Improving a minibinder against a universal stress protein

The target is a universal stress protein from Enterobacterales, or possibly one domain of it.

Target sequence: MSYRRVLVAVAQAPDSIKLVEKAIAIVRPYQGEITLLTLCNEADLCSSFAGSMLGSLRELIHEEANLFLEQLRSQADYPISRTIICNGELADGVIYACNESPVDLVICGNHCEGFLKRILNSATHIIDKTHTDVLIVPL

Starting binder sequence: GYHPPPYRTIPATKEQAEKLAKFARERGVEVEKVEDNKVIFKIKDMKGVQDLMAVLLEFIKENQ

Modelled complex:
Amino acid sequence: MSYRRVLVAVAQAPDSIKLVEKAIAIVRPYQGEITLLTLCNEADLCSSFAGSMLGSLRELIHEEANLFLEQLRSQADYPISRTIICNGELADGVIYACNESPVDLVICGNHCEGFLKRILNSATHIIDKTHTDVLIVPL
Amino acid sequence: GYHPPPYRTIPATKEQAEKLAKFARERGVEVEKVEDNKVIFKIKDMKGVQDLMAVLLEFIKENQ
């Protein structure tokens, strides 16, 4: 068994490169593929005042996520095959990505403050829906 | 490498444009130009994007 198609779910944080490095170590012997996935930072706004400003805000949120992924790509010592930016729940984004293309391994991080419970719940959800191996990496 | 400074155009009414520009300047966000229907911001990097996001969010919330 080999992990040739690895998806890395990253938070927008400076230590997310450590997850990418783990994925690289796994796929490099097989010349495998890496997909990066992150969430948009979404604002729950409903405002008639905002109008067209709200569209501009959503564009900035997406741009922030994209700049973060490009920063990781530039830091990576290995090609990144695909990047995905999702709205909403992490597990739903990962499940969608796994259904669109085969993934052998999902890598998730564990941050010190508050993310552990959310990541464990997400991993359980991903496993239930996709039957894909999940690796949780302490950060 | 060198990147040219990006600009971001935020649509606004005439009344909103002056208020948004003042609001942004008070929070250290660089305003390039204010027009009757928009405010143009200068964004150089990821921090600039984050700062403008925060300003827009706060401005919208305070004027709901």

All structures and binding outcomes here are computer predictions from a modelled interface, and none has been measured.

Problem 1. In the starting design, binder M46, in the second helix, rests against target L67. What does M46Y do?

Solution. The mutation is predicted to strengthen binding, and this variant becomes the current lead. Y46 keeps L67 and also reaches target E64 and Q71. Its broad ring probably covers more of this partly polar helix face than methionine can.

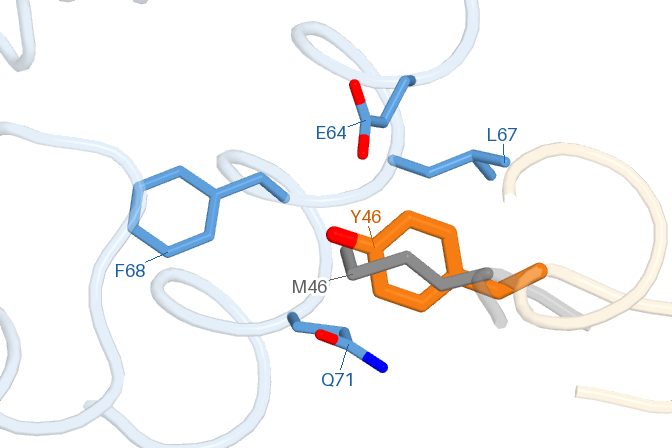
M46Y near target E64, L67, F68 and Q71, with the old side chain in gray, the new one in orange and target residues in blue. These views use one predicted model apiece and draw its polar contacts as dashes; the text follows the consensus of the predictions, so the two can differ.

Problem 2. Binder P11, in the first strand, touches target S52. How does P11L compare with the current lead?

Solution. Predicted binding weakens, so proline stays. L11 still touches S52 and adds a backbone hydrogen bond to target S56, but binder Q50 loses its hydrogen bond to target E64, and binder L56 and I60 leave target M53. Proline's rigidity may help hold the binder in register.

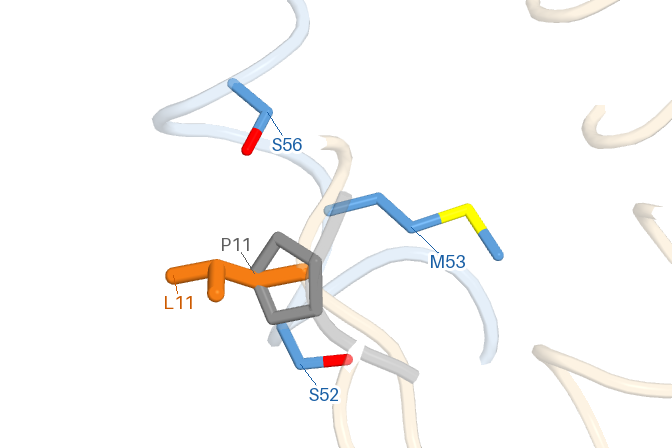
P11L beside target S52, M53 and S56.

Problem 3. Binder V49, in the second helix, sits against target E63, E64 and L67. What follows from V49Y?

Solution. This change is predicted to weaken binding greatly and is dropped. No reliable bound arrangement emerges, so there are no new contacts to interpret. A plausible explanation is that tyrosine cannot fit the space valine fills between the helices.

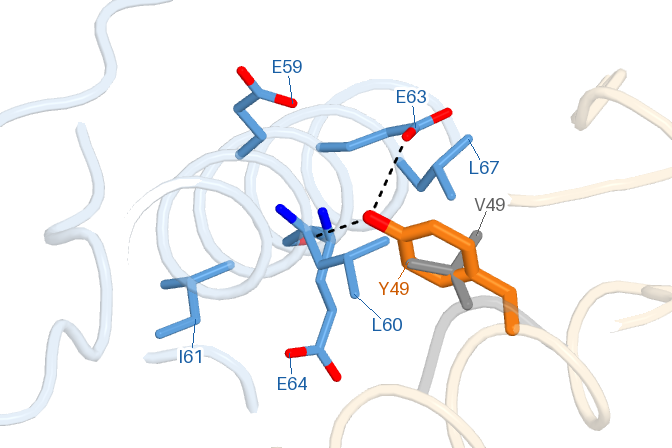
V49Y with target E59, L60, I61, E63, E64 and L67.

Problem 4. Binder M53, midway along the second helix, meets target L60, I61 and E64. What is the effect of M53I?

Solution. Isoleucine is predicted to strengthen binding greatly, and the current lead now carries M46Y and M53I. I53 has the same partners as before. Elsewhere, binder I10 gains target M53 and binder Y46 gains target F68, while binder L56 loses target M53. The compact, branched side chain probably fits this largely hydrophobic patch better, letting the surrounding surfaces settle together.

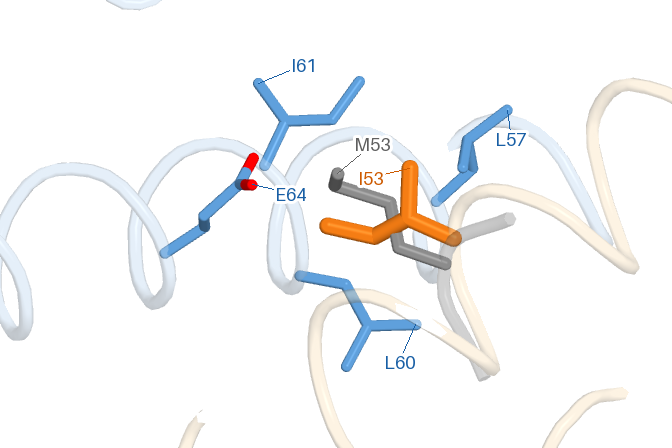
M53I among target L57, L60, I61 and E64.

Problem 5. Binder I10, in the first strand, lies against target M53. What happens with I10V?

Solution. Predicted binding is essentially unchanged, and I10 is retained. Valine keeps M53 and also touches target S56, so either branched side chain seems adequate.

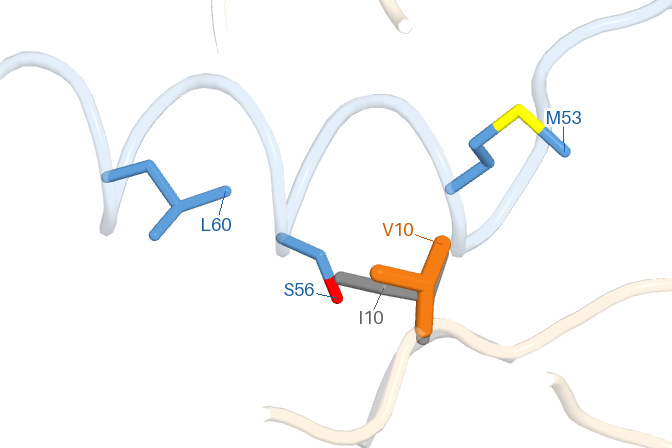
I10V near target M53, S56 and L60.

Problem 6. Binder L57, in the second helix, contacts the target's own L57. How does L57I fare?

Solution. The two versions are predicted to bind about equally, so the current lead stands. Isoleucine keeps target L57 and adds target A43. Binder L56 and K61 pick up target M53 and L45 respectively, while binder Q16 loses M53. Similar size and hydrophobicity probably make the isomers interchangeable here.

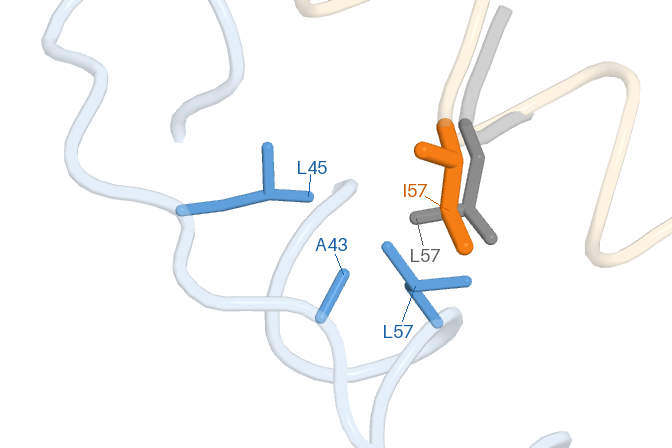
L57I with target A43, L45 and L57.

Problem 7. Binder K38, in the third strand, has no lasting contact with the target. What does K38A do?

Solution. It leaves predicted binding about where it was and is not kept. Alanine makes no lasting contact either, which likely explains the result, although binder Q16 loses target M53 and binder I60 loses target L45.

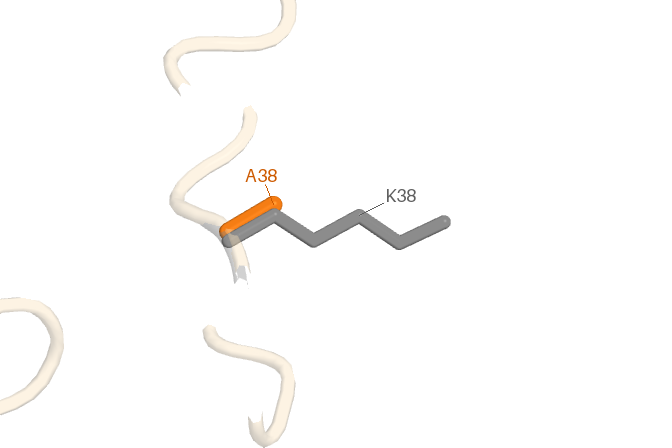
K38A, with no target residue close enough to be drawn.

Problem 8. In the current lead, binder Y46 touches target E64, L67 and F68. What comes of Y46D?

Solution. Aspartate is predicted to weaken binding, and tyrosine remains. D46 reaches only L67. The hydrogen bond from binder Q50 to target E64 disappears, as does the contact of binder Q16 with target M53. The short side chain probably covers too little surface, and its negative charge may repel E64.

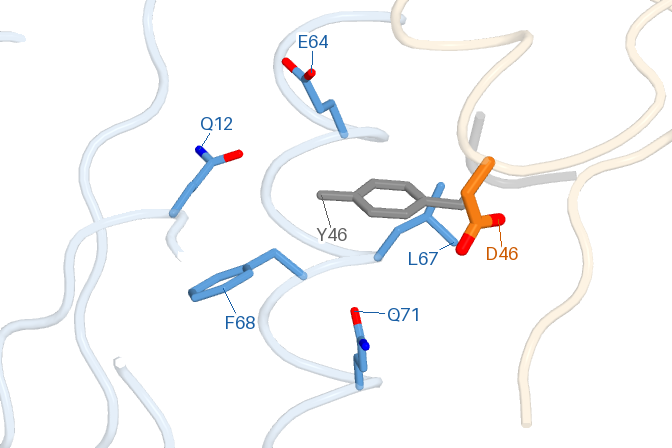
Y46D near target E64, L67, F68 and Q71.

Problem 9. Binder I53 nestles against target L60, I61 and E64. What does I53Y do?

Solution. A large weakening of binding is predicted, so isoleucine stays. Y53 keeps L60 and I61 but trades E64 for target L57. Binder I10 loses target M53, though binder V49 gains target E63 and binder L57 gains target L45. Since methionine also does worse than isoleucine, this site appears to favor a compact shape over a long or bulky one.

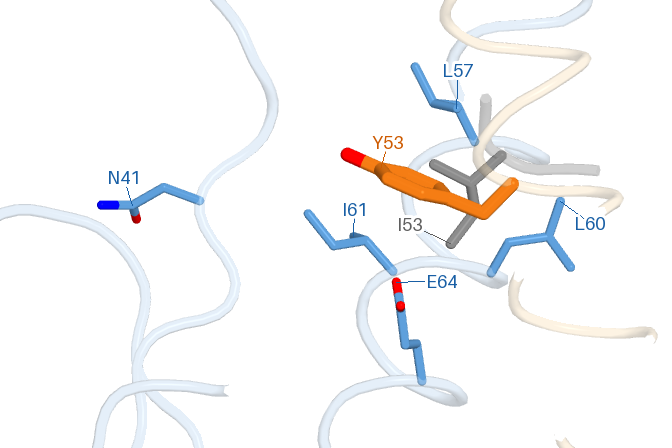
I53Y among target L57, L60, I61 and E64.

Problem 10. Binder N63, near the end of the second helix, touches target F49. How does N63L compare?

Solution. There is no clear change in predicted binding, and the mutation is set aside. Leucine finds no steady partner. Binder Q16 stops packing against target F49 and M53, and binder F59 leaves F49. Meanwhile binder Y2, I53 and L56 gain target E70, L57 and M53 respectively. These shifts may roughly cancel.

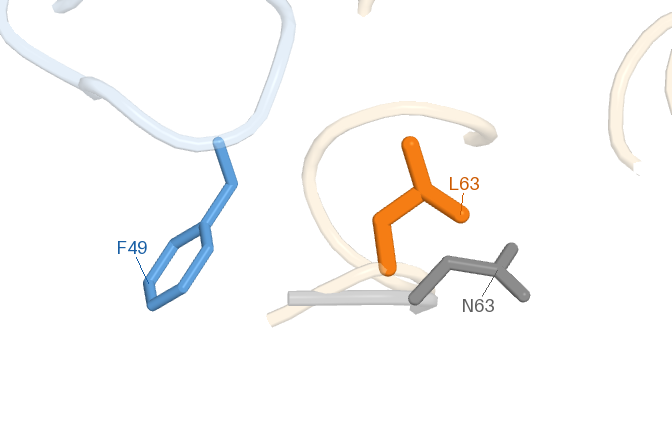
N63L beside target F49.

Problem 11. Binder L20, in the first helix, only grazes target M53. What is the effect of L20H?

Solution. The variant is predicted to bind more weakly and is discarded. H20 actually makes fuller contact with M53, so the contacts do not explain the result. A polar ring may be less suited than leucine to these surroundings.

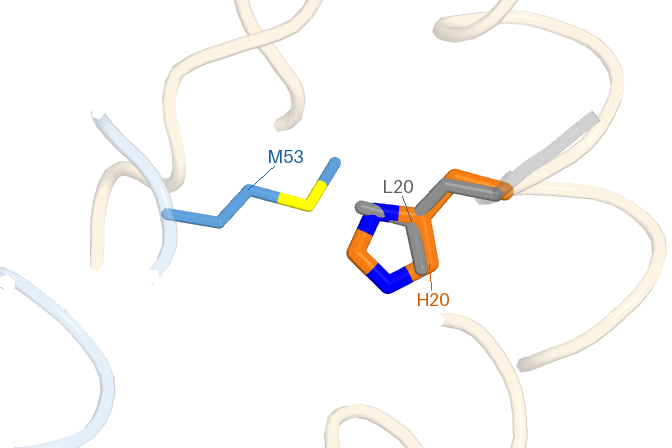
L20H beside target M53.

Problem 12. Binder Y46 lies across target E64, L67 and F68. What happens with Y46W?

Solution. Tryptophan is predicted to weaken binding, leaving the current lead in place. W46 keeps L67 and F68 but loses E64. Binder V49 also leaves E64, while binder Q16 and I60 lose target M53 and L45 respectively. The larger ring may disturb the fit, suggesting that aromatic character alone is insufficient.

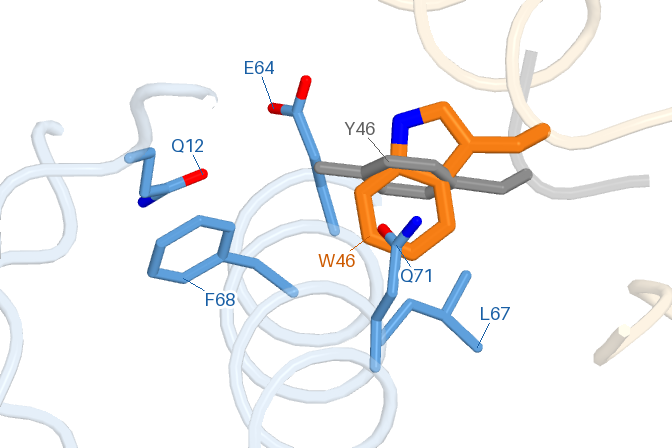
Y46W near target E64, L67, F68 and Q71.

Problem 13. Starting again from binder Y46, with its contacts to target E64, L67 and F68, what does Y46E do?

Solution. Binding weakens in the prediction, so Y46 is kept. Like aspartate, glutamate touches only L67, and the hydrogen bond between binder Q50 and target E64 is lost. Binder I10 and Q16 both leave target M53. Extra length evidently does not make an acid a substitute for the ring beside E64.

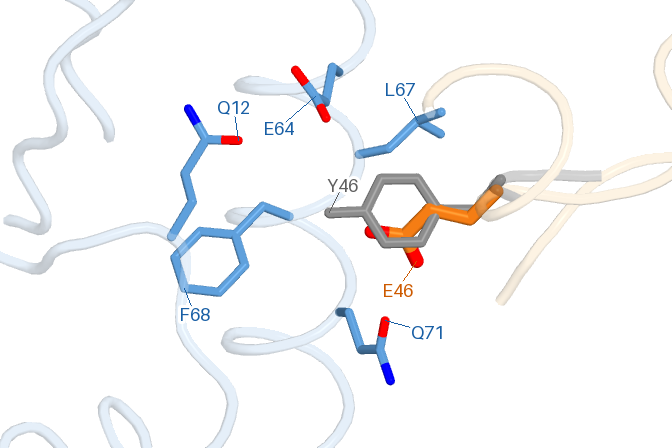
Y46E near target E64, L67, F68 and Q71.

Problem 14. Binder L52, in the second helix, leans on target L60. How does L52D fare?

Solution. Predicted binding holds roughly steady, and leucine is retained. D52 hardly reaches L60, and binder Y2 loses target L67. However, target S56 gains a backbone hydrogen bond from binder T9 and a contact with binder I10. These may compensate, or the leucine may contribute little.

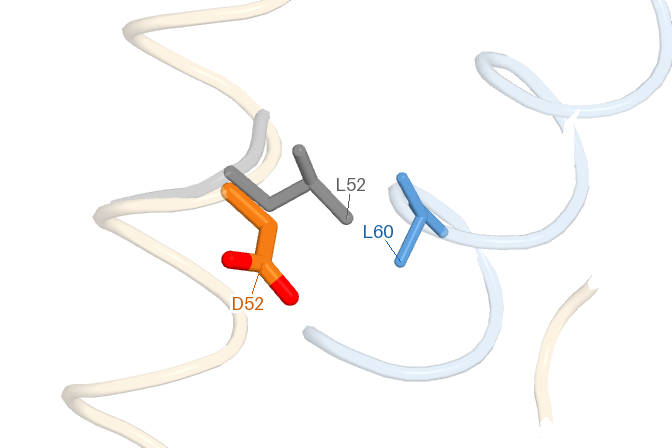
L52D beside target L60.

Problem 15. Binder F59, in the second helix, rests on target F49 and M53. What follows from F59W?

Solution. The swap is predicted to be about neutral and is not carried forward. W59 keeps both partners, and binder I60 gains F49. Binder Q16, however, loses its packing against both residues and its hydrogen bond to the F49 backbone. The larger ring seems to fit at its neighbor's expense.

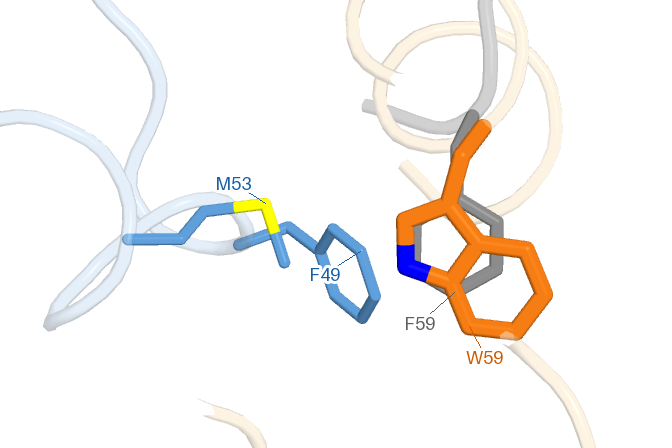
F59W against target F49 and M53.

Problem 16. Binder Q16, in the first helix, hydrogen bonds to the backbone of target F49 and touches target F49 and M53. What does Q16M do?

Solution. Little difference in binding is predicted, so glutamine stays. Methionine retains only the packing against F49. Binder I53 gains target L57, binder I60 trades target L45 for F49, and binder F59 loses F49. The hydrogen bond appears dispensable, perhaps because other contacts adjust.

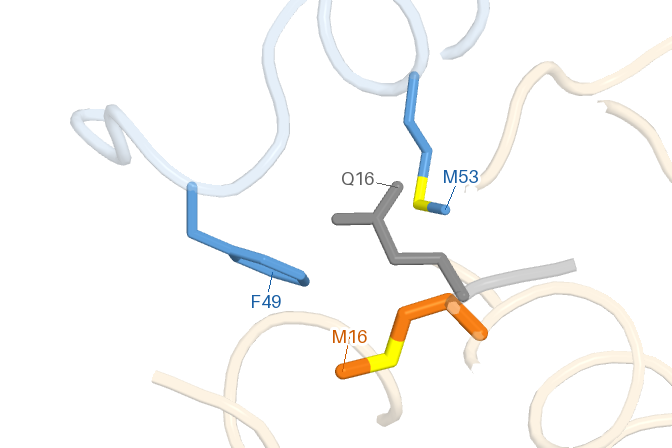
Q16M beside target F49 and M53.

The best design overall is the variant from Problem 4, carrying M46Y and M53I. Its complex is modelled with confidence, and it is predicted to bind much more strongly than the starting design.

Final binder sequence: GYHPPPYRTIPATKEQAEKLAKFARERGVEVEKVEDNKVIFKIKDYKGVQDLIAVLLEFIKENQ

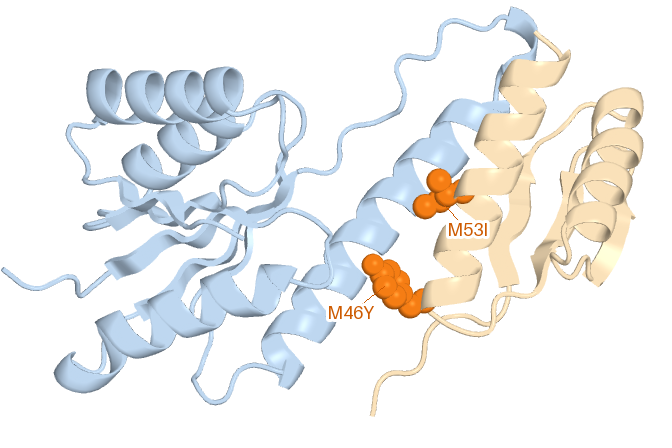
The final complex, with the target in pale blue, the binder in pale orange and the changed side chains at binder positions 46 and 53 as orange spheres.

For this target, the predictions favor a closely fitted, mostly hydrophobic face on the binder's second helix. Binder position 53 does best with compact isoleucine against target L60, I61 and E64. Position 46 favors tyrosine across target E64, L67 and F68, over methionine, tryptophan or either acid. Between them, position 49 prefers small valine to tyrosine. The hydrogen bond from binder Q50 to target E64 may be worth preserving, since several variants with weaker predicted binding lose it, though Q50 itself is untested. So is binder R8, which forms a salt bridge with target E63.

Toward target F49 and M53, the predictions are more tolerant, accepting either branched residue tried at binder position 10, either aromatic at 59, and the substitutions at 16 and 63. Positions 52 and 57 also accept the changes tried. Even so, the predictions favor keeping binder P11 and L20, and avoiding bulky rings at positions 49 and 53 and negative charge at 46.